Designing a minibinder against a putative streptococcal glycosyltransferase

The surface that this binder covers is mostly greasy: the exposed edge of a β-strand, flanked by a helix on one side and a polar loop on the other. It belongs to a putative glycosyltransferase from Streptococcus, of which the chain used here may be a single domain. The binder is a 66-residue minibinder. Every structure and every effect on binding described below is computed, taken from a structure prediction model's scoring of the interface, and nothing has been measured.

Target sequence: MENELISIIVPIYNVENYLRQCLDSILNQTYQNFECLLINDGSPDNSADICREYVEKDSRFKYFEKENGGVSSARNLGIERSGGGRTLRLLTQMIG

Starting binder: QPPLPFEIEAMVIDGHRFIIIELKEDASSAEAMIELAMKLSKVRRELGPGMSDEEARRIARRILAQ

This is the structural model for those sequences.
């Protein structure tokens, strides 16, 4: 049975109090074929430790850090590092 | 009603399906957790193969407005 991958991107900045609830909601989804990219946009709180916890417990979570640049930059990095974004990144490298 | 402490976007790029979850506040509640799970599940169910990016964005906006 074929299930298409869904890439879930979570930009993270100053949201440590919501983060576990969000990640638990994703972890407990009935749809199994997902990857979840946790993009720490230079958050000043304990979000990094929370993210590492979830990456350790479930390999569908992936964690990346970047300098703070706003939600759009974090979203773009998540797309770039996703399975779907891999093809786009290769095309960009060929052009440039 | 009070604004939700999150946004959900849906996108289709080169045939690949994405869901973006933006947490907007450093606050939590049981109600917000329930809303996130319900809306995420609904966006995922309605995000179909072959859907255009514009349609995917419209679906996410509609579900969040409910």
């Amino acid at each position: 049975m074929e299930n298409e991958l869904i890439s879930i991107i979570v930009p993270i900045y100053n949201v440590e109090n919501y983060l576990r609830q969000c990640l638990d909601s994703i972890l407990n989804q009935t749809y199994q074929n997902f990857e979840c990219l946790l993009i720490n946009d230079g958050s000043p709180d304990n979000s990094a430790d929370i993210c590492r916890e979830y990456v350790e417990k479930d390999s569908r979570f992936k964690y990346f850090e970047k300098e703070n640049g706003g939600v759009s930059s974090a979203r773009n990095l998540g797309i770039e590092r996703s399975g779907g974004g891999r093809t786009l990144r290769l095309l960009t490298q060929m052009i440039g | 009603q009070p604004p939700l402490p999150f946004e959900i976007e849906a996108m289709v790029i080169d045939g690949h399906r994405f869901i973006i979850i933006e947490l907007k506040e450093d606050a939590s509640s049981a109600e917000a957790m329930i809303e996130l799970a319900m809306k995420l599940s609904k966006v995922r169910r309605e995000l179909g193969p072959g859907m255009s990016d514009e349609e995917a964005r419209r679906i996410a906006r509609r579900i969040l407005a409910q």

On the target, the strand runs from Ile6 to Pro11, the helix contributes Leu19, Cys22, Ser25 and Ile26, and the loop from Asn14 to Tyr18 lies at one end. Gln29 and Tyr31 border the site, and Val71, Arg75 and Ile79 come from a later helix. The starting binder lays its second strand alongside the target strand, with backbone hydrogen bonds from its Arg17, Ile19 and Ile21 to the target's Ser7 and Ile9. Its first helix covers the target helix, and its loop around Asp26 reaches the target's Asn17. Binder Glu9 forms a salt bridge with target Arg75. This design is the first baseline.

The first step combines Arg17→Pro + Glu25→Ser, and the modelled interaction gets much stronger. Arg17, on the binder's second strand, makes a salt bridge with target Glu4 and packs against Ile6. Pro17 gives up the salt bridge but keeps the Ile6 packing and the backbone hydrogen bond with Ser7. Residue 25, in the loop, touches the target's Val15 and Tyr18 only lightly before and after. Elsewhere, the backbone of binder Ala37 gains a hydrogen bond to target Gln29, while Asp26 loses its packing on Asn14. These contacts do not clearly explain so large a gain, and the two mutations cannot be credited separately. Both enter the baseline.

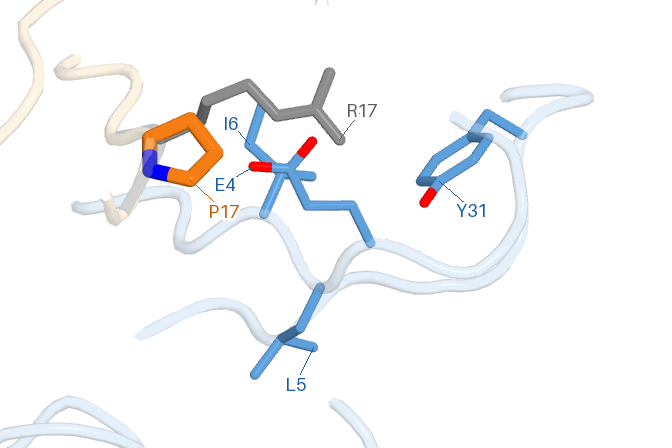
Arg17→Pro in close-up, with the old side chain gray, the new one orange, and target residues Glu4, Leu5, Ile6 and Tyr31 blue. Throughout, dashed lines are the polar contacts of just the one model drawn; a bond that most other predictions lack is treated as absent in the text.

The next step is Ser28→Lys, which is predicted to weaken binding greatly. In the baseline, Ser28 sits in the binder's loop, packs against target Tyr18 and hydrogen-bonds to Gln21. With lysine there, the model no longer settles on a reliable placement of the binder. A long, charged side chain probably fits poorly where a small polar one sits against an aromatic ring. The baseline keeps Ser28.

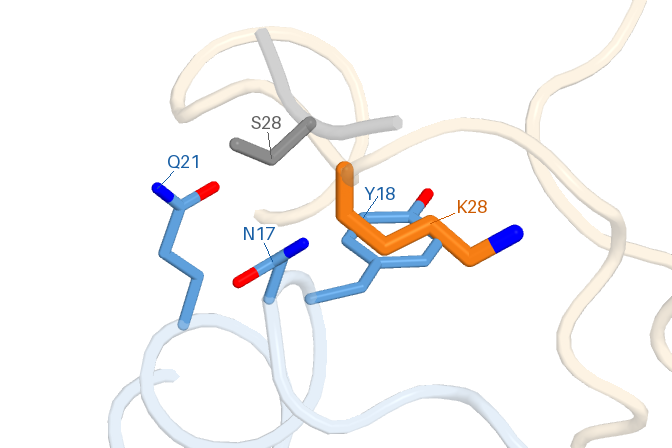
Ser28→Lys laid onto the earlier design's pose, near target residues Asn17, Tyr18 and Gln21.

Glu22→Gly follows, with a large predicted loss. Glu22 lies on the second strand, where its side chain rests against target Val71. Glycine has no side chain to cover that valine, which may be part of the reason, and the predicted complex becomes uncertain as a whole. Glu22 stays in the baseline.

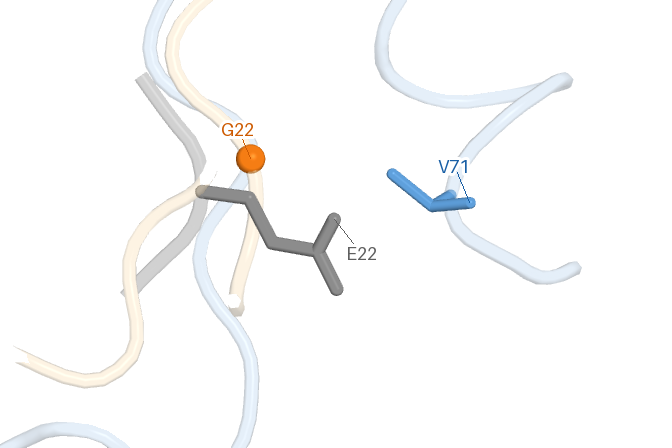
Glu22→Gly in close-up, beside target residue Val71.

At the start of the binder, Pro5→Tyr makes the modelled interaction much weaker. Pro5 is a loop residue that packs on target Tyr18, whereas Tyr5 finds no lasting contact with the target. Asp26 suffers too, losing its packing on Val15 and its hydrogen bonds to the backbone of Glu16 and Asn17. The bulkier tyrosine may disturb this end of the interface. The baseline is unchanged.

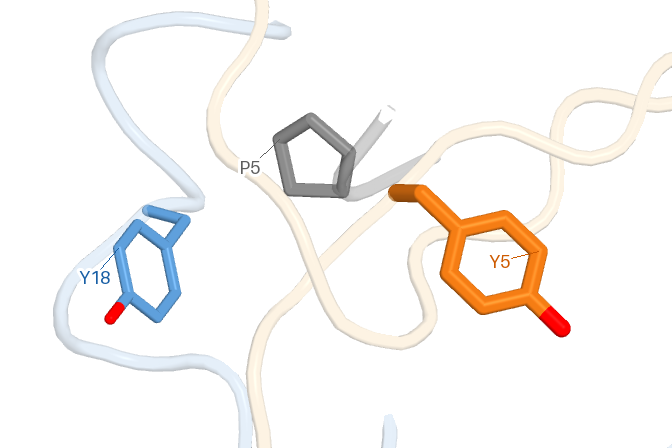
Pro5→Tyr in close-up, beside target residue Tyr18.

Leu36→Ile, on the binder's first helix, also brings a large predicted loss. Leu36 packs against Cys22 and Ser25 of the target helix, but the isoleucine version yields no dependable arrangement of the two chains. Both side chains are greasy and equal in size, so the likeliest difference is shape: isoleucine branches closer to the backbone. Leu36 is retained.

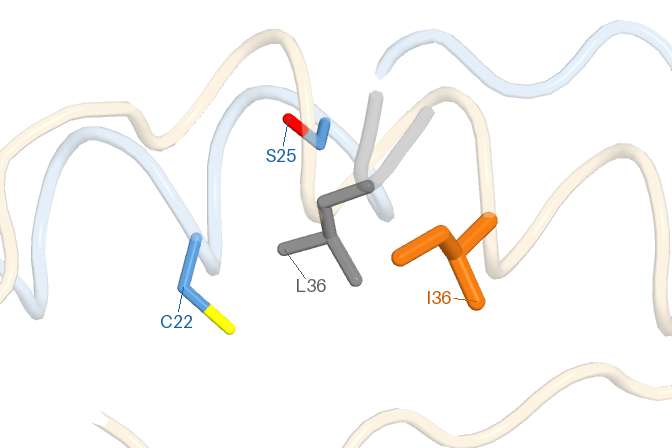
Leu36→Ile laid onto the earlier design's pose, near target residues Cys22 and Ser25.

One turn further along the same helix, Leu40→Ile leaves the predicted binding essentially level. Leu40 packs on target Ile26 and Gln29, and Ile40 keeps only the Gln29 contact. The backbone of neighbouring Ser41 picks up a hydrogen bond to Gln29, which may offset the lost packing. With no clear gain, the baseline keeps Leu40.

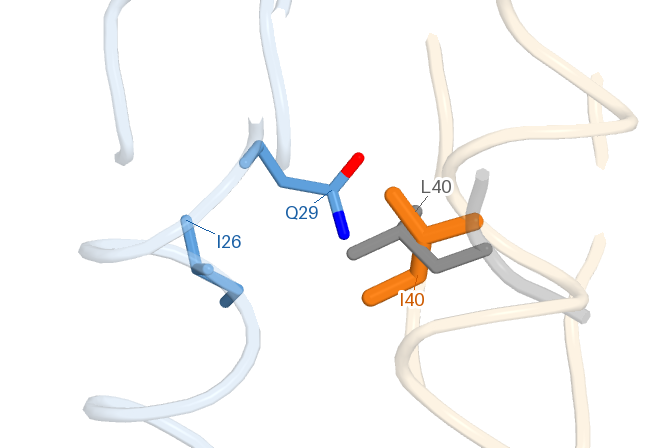
Leu40→Ile in close-up, with target residues Ile26 and Gln29.

Near the end of that helix, Arg44→Phe produces no real change in the modelled interaction. Arg44 packs on target Ile6 and Tyr31, while Phe44 reaches Ile6, Ile8, Gln29, Tyr31 and Phe34. At the far end, however, Asp26 loses its hydrogen bond to and packing on Asn17, and Ser28 loses its hydrogen bond to Gln21. The new greasy contacts are plausibly balanced by these losses. Arg44 remains in the baseline.

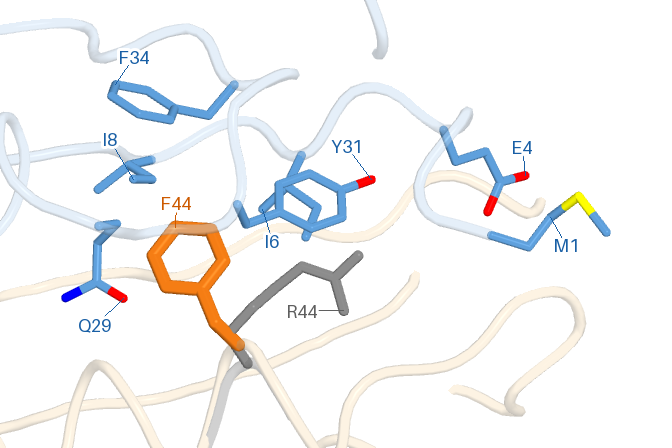
Arg44→Phe in close-up, with target residues Met1, Glu4, Ile6, Ile8, Gln29, Tyr31 and Phe34.

Back on the second strand, Ile21→Tyr is predicted to weaken binding greatly. Ile21 packs between target Ile8 and Ile26 and shares backbone hydrogen bonding with Ile9. The tyrosine variant has no trustworthy predicted pose, perhaps because a large ring with a polar hydroxyl does not suit a space that isoleucine fills. The mutation is dropped.

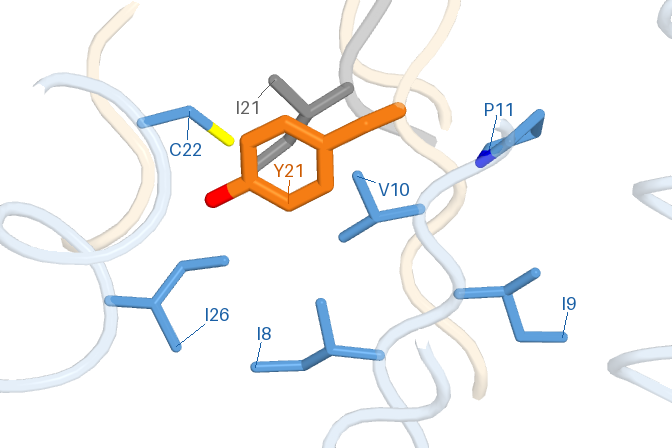
Ile21→Tyr in close-up, with target residues Ile8, Ile9, Val10, Pro11, Cys22 and Ile26.

Phe6→Val, on the binder's first strand, gives another large predicted loss. Phe6 only grazes target Tyr18, yet with valine the model cannot place the complex with any certainty. Such a slight contact does not explain the size of the effect. Phe6 stays.

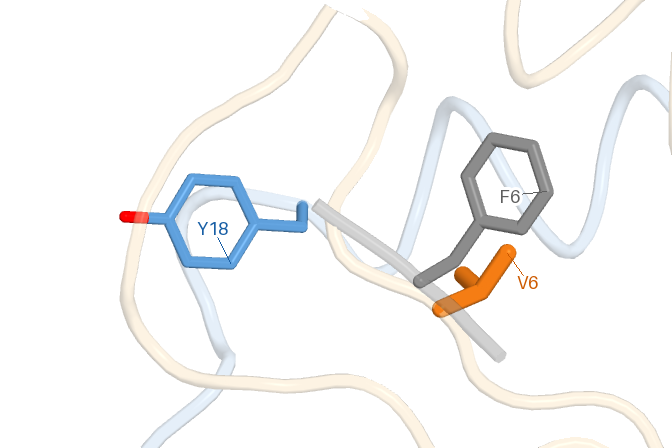
Phe6→Val in close-up, beside target residue Tyr18.

The next step pairs Ile19→Leu + Leu47→Trp, and the modelled interaction becomes much weaker. Ile19, in the middle of the second strand, packs on target Ile6 and has backbone hydrogen bonds with Ser7 and Ile9. Leu47, in the loop after the first helix, has only a faint contact with Ile6. The predicted binding arrangement is lost for the pair, and nothing here shows which mutation is responsible. Neither is kept.

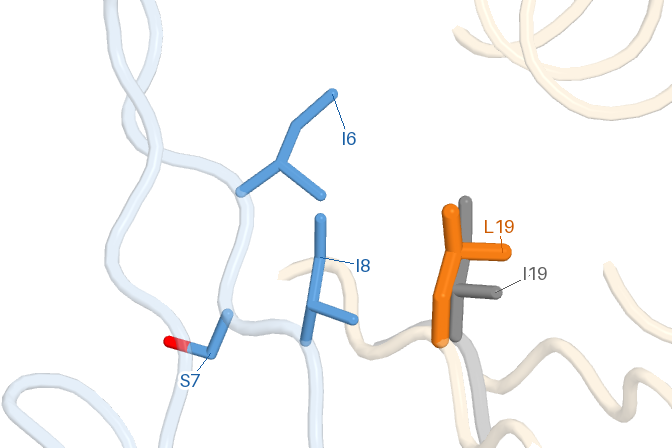
Ile19→Leu in close-up, with target residues Ile6, Ser7 and Ile8.

Position 44 returns with Arg44→Met, a clear predicted gain in binding. Where Arg44 packs on target Ile6 and Tyr31, Met44 touches Ile6, Ile8, Gln29, Tyr31 and Phe34, the same set that phenylalanine reaches. This time the contacts of Asp26 and Ser28 are not lost, and the backbone of Ser41 gains a hydrogen bond to Gln29. An uncharged, greasy side chain probably suits this largely nonpolar patch, provided the rest of the interface stays in place. Met44 joins Pro17 and Ser25 in the baseline.

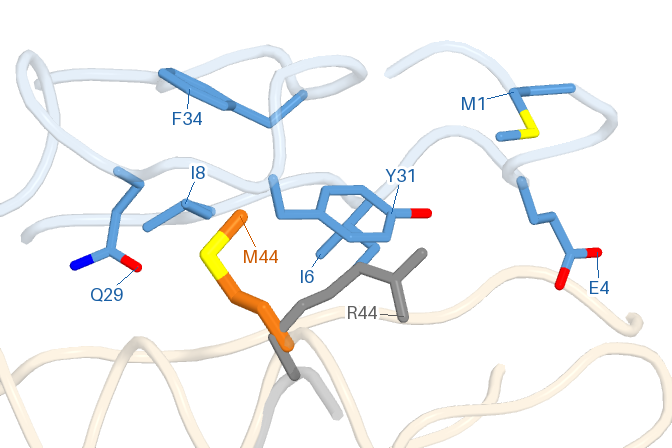
Arg44→Met in close-up, with target residues Met1, Glu4, Ile6, Ile8, Gln29, Tyr31 and Phe34.

Ile13→Phe + Ala37→Ser then leaves the predicted binding about where it was. Ile13, on the first strand, packs on target Ile79, and so does Phe13. Residue 37, on the first helix, keeps its backbone hydrogen bond to Gln29 with either side chain. Unchanged contacts fit an unchanged result, and the baseline stands.

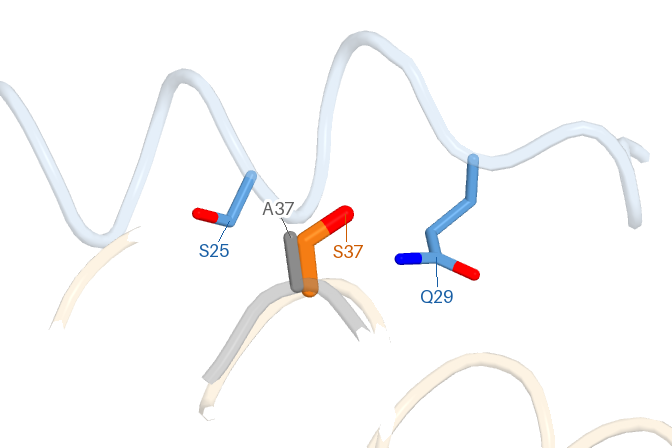
Ala37→Ser in close-up, with target residues Ser25 and Gln29.

Ile21→Val makes next to no difference to the modelled interaction. Val21 keeps the backbone hydrogen bonding with target Ile9 but loses the packing on Ile8 and Ile26. Valine is smaller but just as greasy, which may be why it is tolerated here. Ile21 is kept.

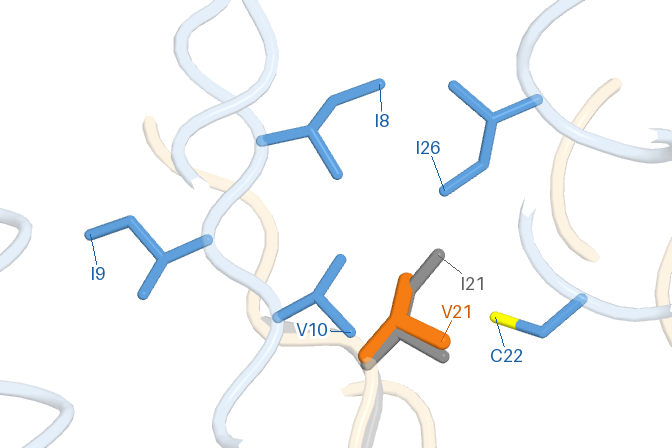
Ile21→Val in close-up, with target residues Ile8, Ile9, Val10, Cys22 and Ile26.

Ala27→Ile + Ala37→Asn also leaves predicted binding on a par with the baseline. In the loop, Ala27 barely meets target Tyr18, while Ile27 packs on it. On the helix, Asn37 keeps the backbone hydrogen bond to Gln29 and adds one from its side chain. The contacts do not say why these additions bring no predicted benefit. Both alanines remain.

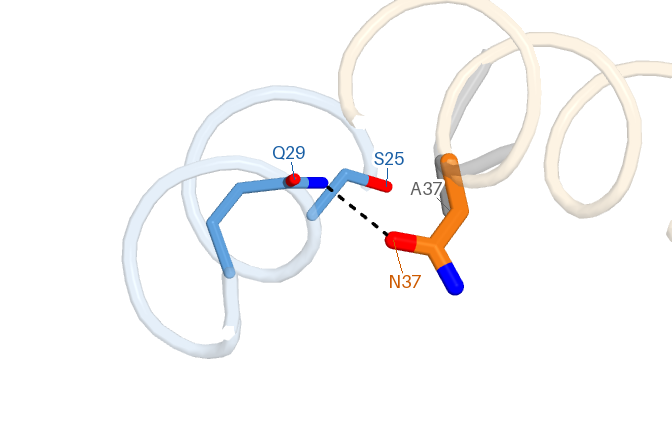
Ala37→Asn in close-up, with target residues Ser25 and Gln29.

With Phe18→Val + Leu40→Ile, the modelled interaction is again roughly unchanged. Phe18, on the second strand, packs on target Ser7, Ile9, Ile79 and Ser82, and Val18 retains only Ile9. Ile40 keeps Gln29 but not Ile26, as it does when tried alone. Why the lost packing costs so little is not evident from the contacts. The baseline does not move.

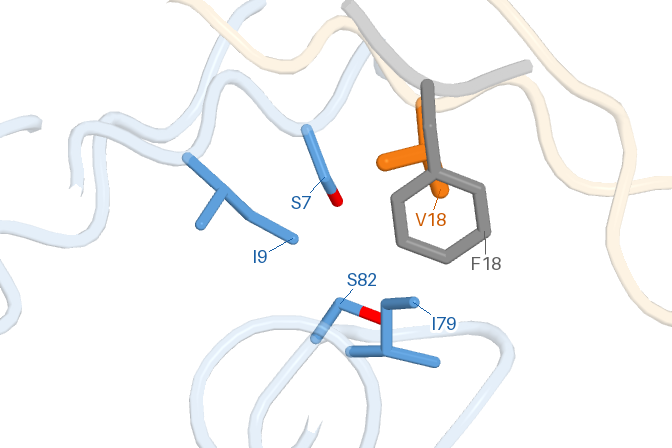
Phe18→Val in close-up, with target residues Ser7, Ile9, Ile79 and Ser82.

Finally, Pro5→Tyr + Asp26→Leu comes out about even with the baseline in predicted binding. Tyr5 again makes no lasting contact. Leu26 gives up the packing on target Val15 and Asn17 and the hydrogen bonds to Asn17 and the backbone of Glu16, leaving one backbone hydrogen bond to Tyr18. Tyr5 alone is far more harmful on the earlier baseline, and the contacts do not explain the difference. Neither mutation is adopted.

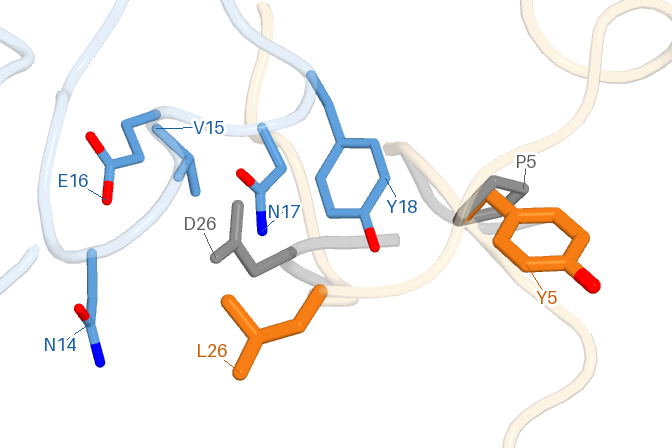
Pro5→Tyr and Asp26→Leu in close-up, with target residues Asn14, Val15, Glu16, Asn17 and Tyr18.

The best design is therefore the starting binder with Arg17→Pro, Glu25→Ser and Arg44→Met, and its predicted binding is much stronger than the start's.

Final binder: QPPLPFEIEAMVIDGHPFIIIELKSDASSAEAMIELAMKLSKVMRELGPGMSDEEARRIARRILAQ

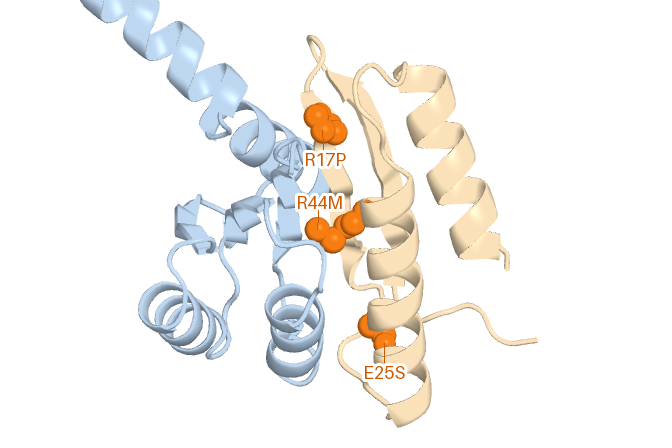
The whole final complex, with the target pale blue, the binder pale orange, and the side chains that differ from the start shown as orange spheres.

What the predictions favor for this target is a binder strand paired with the target's Ser7 and Ile9, carrying greasy side chains. At position 21, isoleucine or valine serves and tyrosine does not. Isoleucine at 19 looks worth keeping, though leucine was tried only together with Trp47. Glu22, over target Val71, should not be cut back to glycine. Proline at 17 is favored, but only in company with Ser25, so its own share is unknown.

On the helix, position 36 wants leucine against target Cys22 and Ser25, while position 40 accepts leucine or isoleucine. Position 44 favors flexible, uncharged methionine over Ile6, Ile8, Tyr31 and Phe34; phenylalanine reaches the same residues without a predicted gain over arginine. Polar replacements at 37 add nothing visible, though both were tried alongside other mutations.

Around target Tyr18, a small serine at 28 is favored and lysine is best avoided. Phe6 should stay aromatic rather than shrink to valine, despite its faint contact. Pro5 is the safer choice over tyrosine, with the doubt that tyrosine does no predicted harm when paired with Leu26 in the later baseline. That pairing also leaves the need for Asp26 unsettled. The salt bridge from binder Glu9 to target Arg75 persists in the final model, but its worth is untested.